The target is a HIRAN domain-containing protein from the Terrabacteria group.

Target sequence: MKQFYTKVVGVTFENRQDYIKGMKIGEKIRLERDKNNPYDKNAIKVINAKGNQIGFISKELASKIAGKMDKGIKFRVAVSDITGSKDSVIGVNLIIRETP

Starting binder sequence: MDIFVVRQGDKMAIVADMDDEYENIVIPFSKEVVKKALSMSPEDGAEYLVEEALESEEGEELSDELTEEDIEEIIERTKEVLQ

The two are predicted to dock like this:
């Protein structure tokens, strides 16, 4: 059973910091393929429990798992940590598990 | 359902991803409970943490969904995180 950690990238764009401020450790995360992304054909959006995009999976990790997602392999994802302070960028770390 | 055990330093939680729910069940541990578990062997600490989790308010909600095999898996995952 493959399990790994990653940091959400792109957390400062748009209104994402506002969406992140209310998030907590253990929150359910949905990964959504962004097949029409003009900058990365493997792009994967990170969507929080309220349905708002908070960022992307890193390009390196996305290159490893996007194909699996496209073949129907499921990944379960939860927030493993919230980093930063009120005076800095708030970051989100994820734990990801490929399900059989 | 699927169970994560998450840790950063002395912050820990057991997280149940429920198949039919939009939200996870999250059982957070206090820093005091985590520090106590870390003072034990990984096996004893894991058993201690899982017992504390199942006695918690959040854990009572989860307990009807857990088999003995689930509990053994949670203990093993917790042990791995304590090491």
């Amino acid at each position: 059973m493959k399990q790994f950690y990653t940091k959400v990238v792109g957390v400062t764009f748009e209104n994402r910091q506002d969406y992140i401020k209310g998030m907590k450790i253990g929150e359910k995360i949905r990964l959504e393929r962004d097949k029409n992304n003009p900058y990365d054909k493997n792009a994967i959006k990170v969507i929080n429990a309220k349905g708002n995009q908070i960022g992307f999976i890193s390009k390196e990790l996305a290159s490893k798992i996007a194909g699996k997602m496209d073949k129907g392999i499921k990944f379960r994802v939860a927030v493993s940590d919230i980093t930063g302070s009120k005076d800095s960028v708030i970051g989100v770390n994820l734990i990801i598990r490929e399900t059989p | 359902m699927d169970i994560f055990v998450v840790r950063q330093g002395d912050k820990m939680a057991i997280v149940a991803d429920m198949d039919d729910e939009y939200e996870n069940i999250v059982i957070p541990f206090s820093k005091e409970v985590v520090k106590k578990a870390l003072s034990m062997s990984p096996e004893d600490g894991a058993e201690y943490l899982v017992e504390e989790a199942l006695e918690s308010e959040e854990g009572e909600e989860l307990s009807d969904e857990l088999t003995e095999e689930d509990i053994e898996e949670i203990i093993e995952r917790t042990k791995e995180v304590l090491q």

Every structure and binding effect described here is computed rather than measured.

## Mutant 1

The starting binder is the first baseline. Its D2 forms salt bridges with target R76 and R97, and its Q8 hydrogen-bonds to target D81. What do D2Y and Q8R do?

Computed binding holds about level, so the baseline stays. Y2 rests against target R76 and T99, R8 forms a salt bridge with target D81, and binder F4 now reaches target V77. The gains may offset the lost salt bridges.

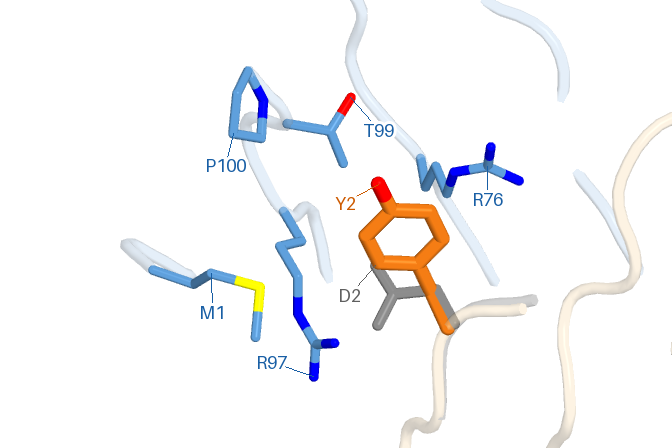
D2Y near target R76, R97 and T99, with the old side chain gray, the new one orange and target residues blue. Each close-up shows one of several predicted models, with close polar atoms joined by dashes; the discussion ignores those that don't recur across predictions.

## Mutant 2

Binder V26 lies against target G26, while binder R77 sits near the like-charged target R97. How does V26K with R77S fare?

It scores far below the baseline, and its placement on the target is uncertain. A long, charged lysine may be a poor substitute for valine against a glycine backbone, though R77S could contribute.

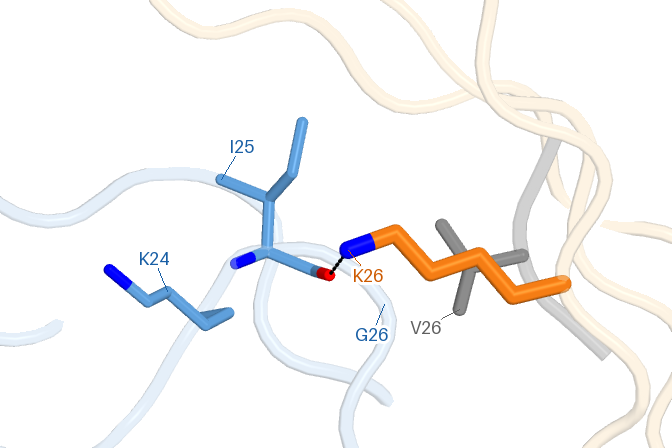
V26K beside target K24, I25 and G26.

## Mutant 3

Binder R7 has no stable target contact. N24, in a binder loop, hydrogen-bonds to the backbone of target G26 and leans on target K28. What follows from R7K and N24A?

The pair is predicted to destabilize the complex severely, leaving no reliable binding mode. Alanine's side chain cannot hydrogen-bond, which is a plausible cause.

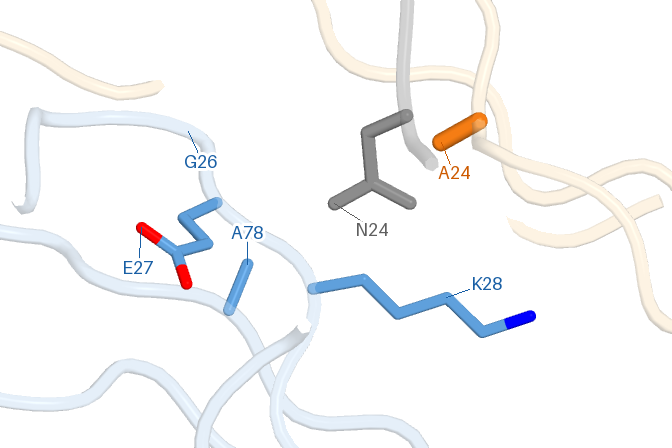
N24A near target G26, E27 and K28.

## Mutant 4

On the binder's first strand, D2 pairs with target R76 and R97, and F4 contacts both, along with target A78 and I95. What is the effect of D2Q with F4V?

Computed binding goes down, and the binder's position becomes doubtful. Removing a charge and a large ring together may loosen the hold on the two arginines.

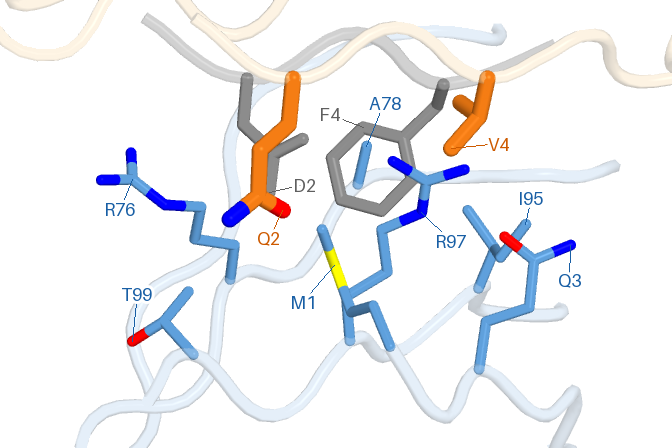
F4V and D2Q among target R76, A78, I95 and R97.

## Mutant 5

Binder D17 bridges to target K28 and R76, and binder N24 bonds to the backbone of target G26. D17E and N24Q each add one methylene group. How does the complex respond?

This mutant is expected to be a much weaker binder, with no dependable docking. The functional groups are unchanged, so side-chain length probably matters at one or both positions.

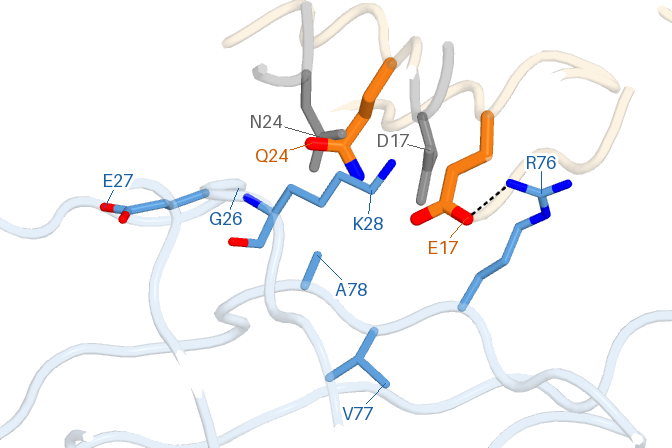
N24Q and D17E near target G26, K28 and R76.

## Mutant 6

Binder V5 only grazes target Y5 and I95, and binder R77 lies near target R97. What happens with V5W and R77I?

Computed binding drops sharply, and no trustworthy arrangement emerges. The old contacts do not explain this, although a bulky tryptophan might disturb the binder's own fold.

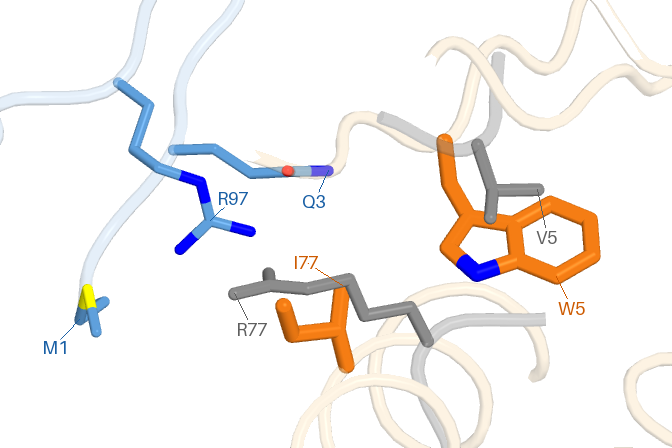
R77I and V5W with target M1, Q3 and R97.

## Mutant 7

Binder F4 covers target R76, A78, I95 and R97, and binder R77 brings positive charge close to that last residue. Where does F4V with R77N land?

It scores about even with the baseline and is not kept. V4 still touches target I95 and R97, while N77 makes no lasting contact. The ring is evidently dispensable in this combination, perhaps because less repulsion makes up for less packing.

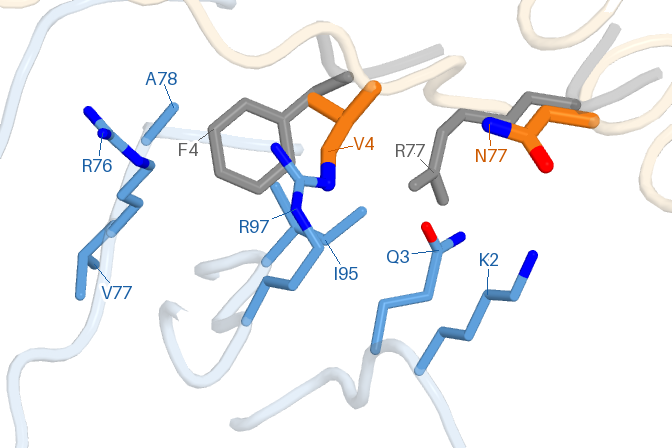
F4V and R77N around target R76, A78, I95 and R97.

## Mutant 8

Binder D2 is salt-bridged to target R76 and R97, and binder loop residue Y22 brushes target K28. What comes of D2E and Y22D?

Together they are predicted to stabilize the complex, and this mutant becomes the baseline. E2 keeps the salt bridge to target R97 and lies along target R76 and T99. D22 still only skims target K28. Glutamate's reach or the added negative charge near a basic surface could be responsible.

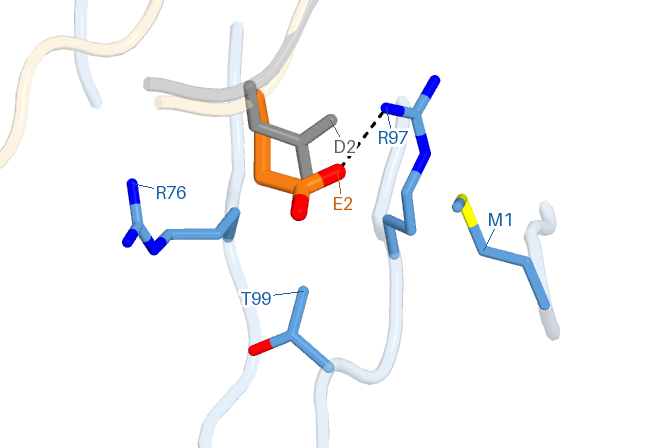
D2E beside target R76, R97 and T99.

## Mutant 9

In the new baseline, binder R77 hydrogen-bonds to target Q3 and remains near target R97. Binder F4 still covers target R76, A78, I95 and R97. What do F4K and R77K bring?

They are expected to hurt badly, and the binder finds no convincing placement. K4 would put a positive charge between two target arginines, a likely source of repulsion.

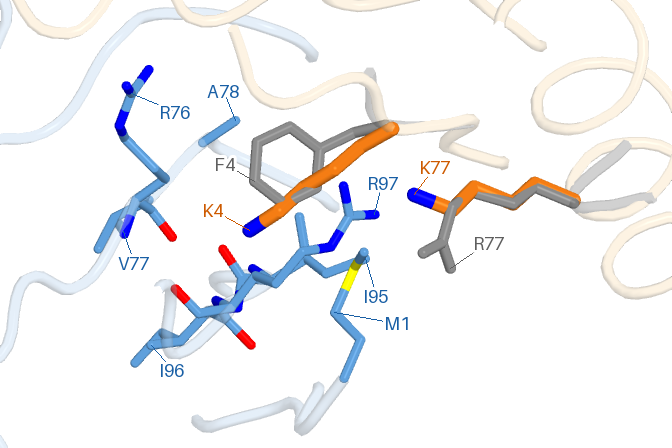
F4K and R77K laid onto the earlier design's pose, near target R76, I95 and R97.

## Mutant 10

Binder N24 bonds to the backbone of target G26, and binder R77 to target Q3. How do N24F and R77E change things?

Computed binding falls steeply, with the docking left unresolved. Glutamate ought to suit nearby target R97, so suspicion falls mainly on F24, which is bulky and cannot replace asparagine's hydrogen bond.

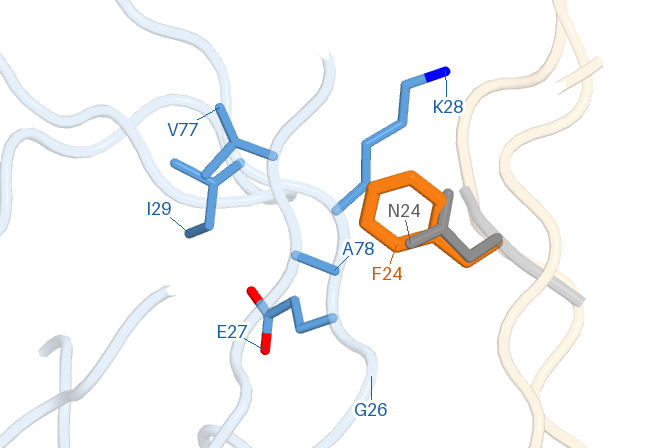
N24F laid onto the earlier design's pose, near target G26, E27 and K28.

## Mutant 11

Binder V15 and N24 both meet target G26, one through packing and the other through a hydrogen bond. What is the result of V15I with N24V?

The mutant scores far below the baseline and has no well-defined binding mode. Valine is close to asparagine in size but lacks its amide, again suggesting that the bond matters. I15 might also crowd the glycine.

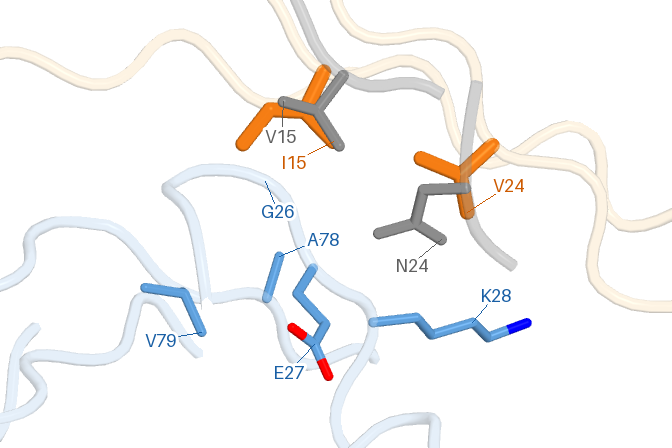
N24V and V15I near target G26, E27 and K28.

## Mutant 12

Binder E2 forms a salt bridge with target R97, and binder E21 makes a backbone hydrogen bond to target K28. What if E2Q and E21A remove both charges?

Computed binding hardly moves, and the baseline stands. Q2 hydrogen-bonds to target R97 and still touches target R76 and T99. A21 retains the backbone bond, which needs no particular side chain. Neither charge appears essential here.

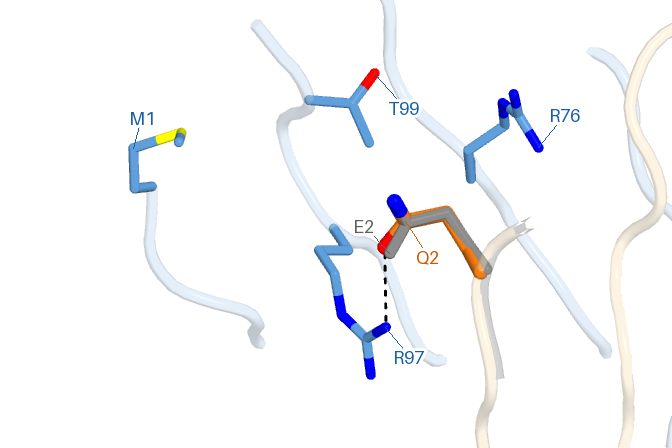
E2Q beside target R76, R97 and T99.

## Mutant 13

Binder R7 now makes glancing contact with target S80, while binder N24 holds the backbone of target G26. How does R7K with N24Q turn out?

It is expected to be a far weaker binder, and its position cannot be trusted. Glutamine may carry the amide too far to make the same bond, though R7K could share the blame.

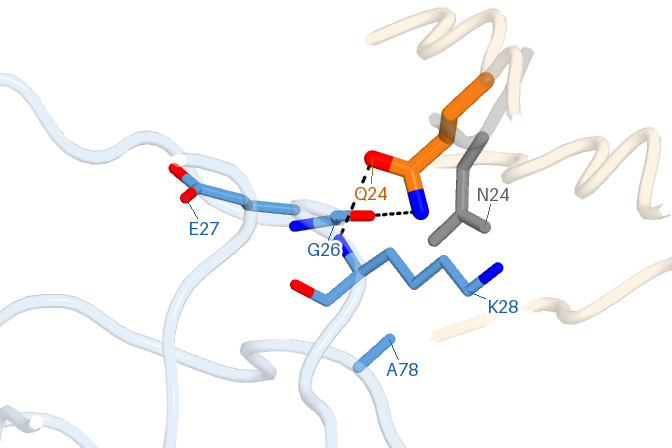
N24Q near target G26, E27 and K28.

## Mutant 14

Binder F4 sits against target R76, A78, I95 and R97, and binder E73 has no persistent target contact. What do F4Y and E73Q do to the complex?

They are predicted to destabilize it greatly. Y4 gains a hydrogen bond to the backbone of target R76, but two backbone bonds disappear: binder I3 to target R97 and binder D17 to target R76. Binder E2 trades packing against target T99 for target R97, and Q73 remains unengaged. Accommodating the hydroxyl may pull the binder's strands out of position.

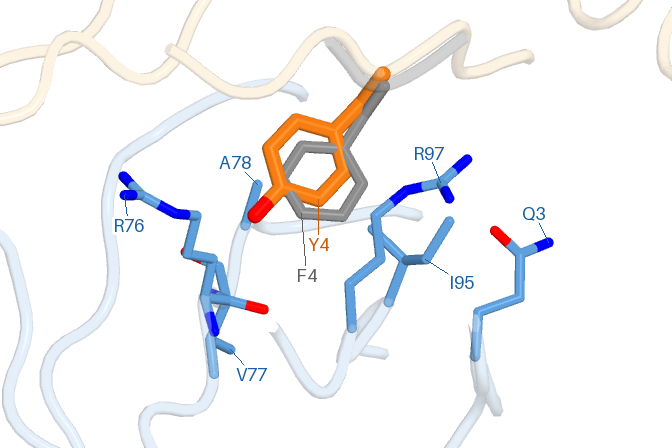
F4Y among target R76, A78, I95 and R97.

## Mutant 15

Binder E2 pairs with target R97 and touches target R76 and T99, while binder E23 has only fleeting contact with target K28. How do E2K and E23F perform?

Computed binding plunges, and no credible complex is modelled. Lysine at position 2 would face two target arginines, so repulsion is a reasonable guess, though E23F is not tested separately.

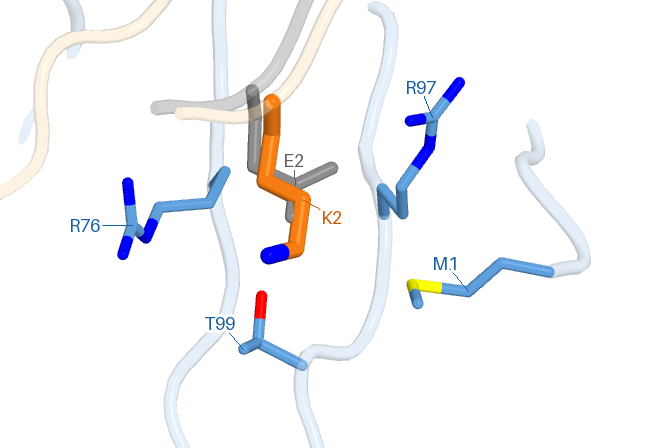
E2K beside target R76, R97 and T99.

## Mutant 16

Binder D17 forms salt bridges with target K28 and R76, plus a backbone bond to the latter. Binder D19 also pairs with target R76. What follows from D17L and D19Q?

The mutations are expected to hurt considerably. L17 merely rests against target R76, and Q19 has no regular partner. Losing the acidic pair that matches this basic patch probably explains the decline.

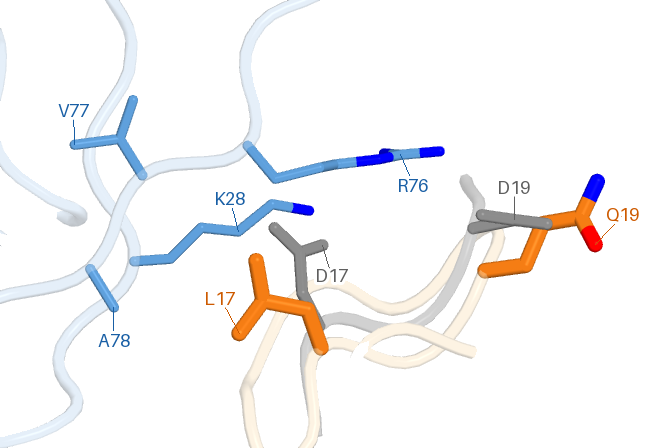
D17L and D19Q near target K28 and R76.

## Mutant 17

Binder E2 reaches target R76, R97 and T99, and binder R7 grazes target S80. Where do E2S and R7K leave the design?

It scores below the baseline. S2 touches only target R76, and K7 has no consistent contact. Serine seems too short to reach target R97, but every mutant carrying R7K has lost ground, so that mutation may matter too.

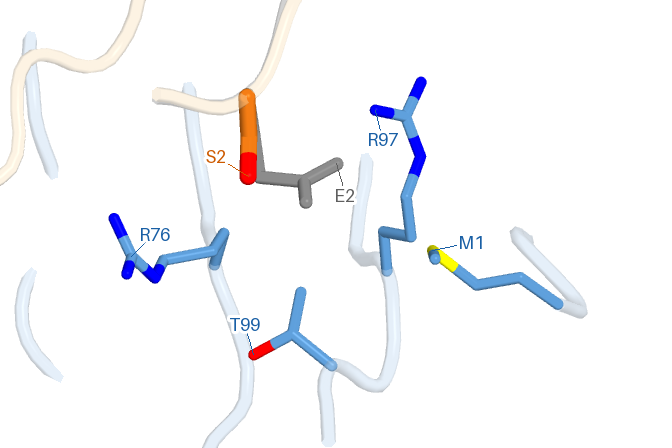
E2S near target R76, R97 and T99.

## Mutant 18

P28, on the binder's third strand, has no stable target contact. Binder R77, on a helix, bonds to target Q3 and lies near target R97. What is the effect of P28Y and R77Y?

Computed binding goes up, making this mutant the baseline. Y28 lies against target K24 and hydrogen-bonds to the backbone of target I25, while Y77 rests on target R97. One ring extends the interface and the other replaces a like-charge encounter with packing, so either or both may help.

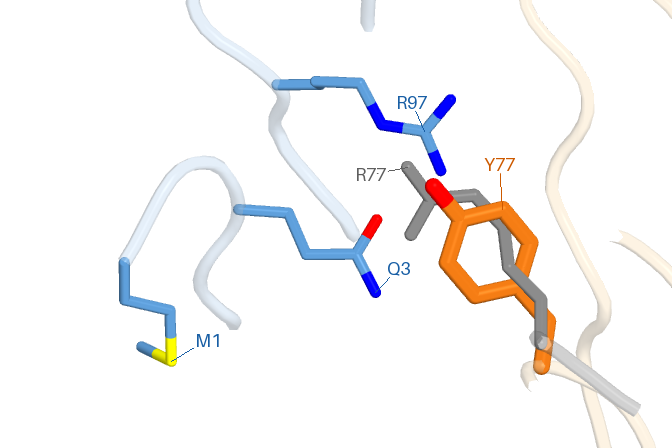
R77Y with target M1, Q3 and R97.

## Mutant 19

In the binder's loops, D10 makes no lasting target contact and D22 skims target K28. What changes with D10N and D22P?

The mutant scores much the same, and the baseline is retained. N10 stays unengaged, P22 brushes target K28 and A49, and binder M18 gains a backbone bond to target K28. Both mutated positions seem peripheral enough to tolerate these changes.

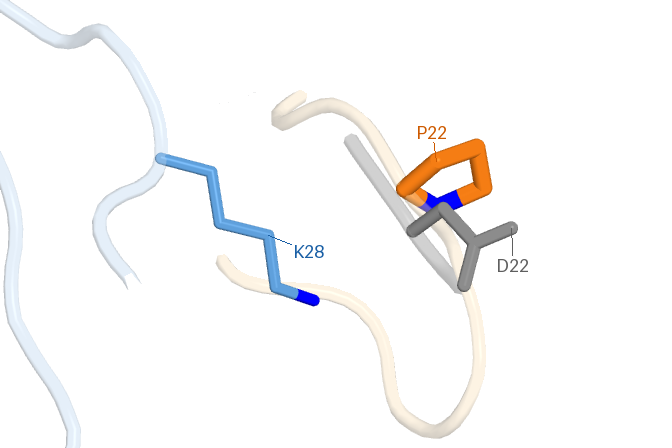
D22P near target K28.

## What the predictions favor

The best design is mutant 18, which carries D2E, Y22D, P28Y and R77Y. It scores far above the starting binder, and its interface is predicted with confidence.

Final binder sequence: MEIFVVRQGDKMAIVADMDDEDENIVIYFSKEVVKKALSMSPEDGAEYLVEEALESEEGEELSDELTEEDIEEIIEYTKEVLQ

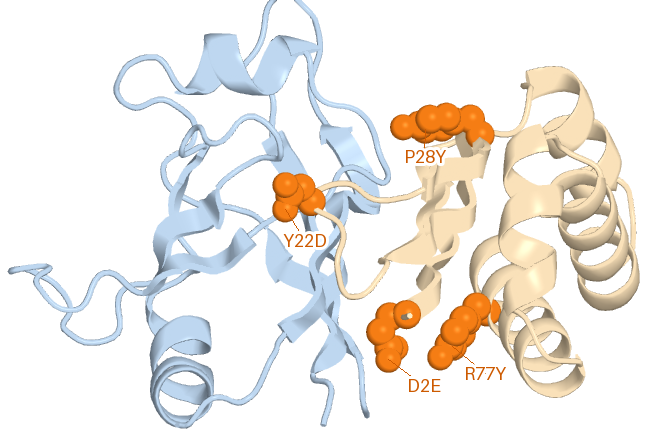
The final complex, with the target pale blue, the binder pale orange and side chains that differ from the start as orange spheres.

Because the mutations come in pairs, preferences at single positions are inferences. At the target's basic patch of K28, R76 and R97, the predictions favor aspartates at binder positions 17 and 19 and glutamate at position 2, where glutamine also appears acceptable. Phenylalanine at binder position 4 covers target A78 and I95 and both arginines, although valine passes in one combination. Backbone bonds from binder I3, D17 and E21 help hold this region together.

At the target loop from K24 to K28, the predictions favor compact valines at binder positions 15 and 26 and asparagine at 24, since every mutant replacing that asparagine scores far lower. Tyrosine at binder position 28 adds contact with this loop, and tyrosine at 77 suits target R97. Binder V6 and Q8 complete the interface at target I25 and S80 through I82.

The changes to avoid are lysine at binder positions 2, 4 or 26, tyrosine at 4, loss of the acidic pair at 17 and 19, and any replacement of N24. Even conservative swaps such as D17E and R7K deserve caution, as they appear only in mutants with weaker predicted binding.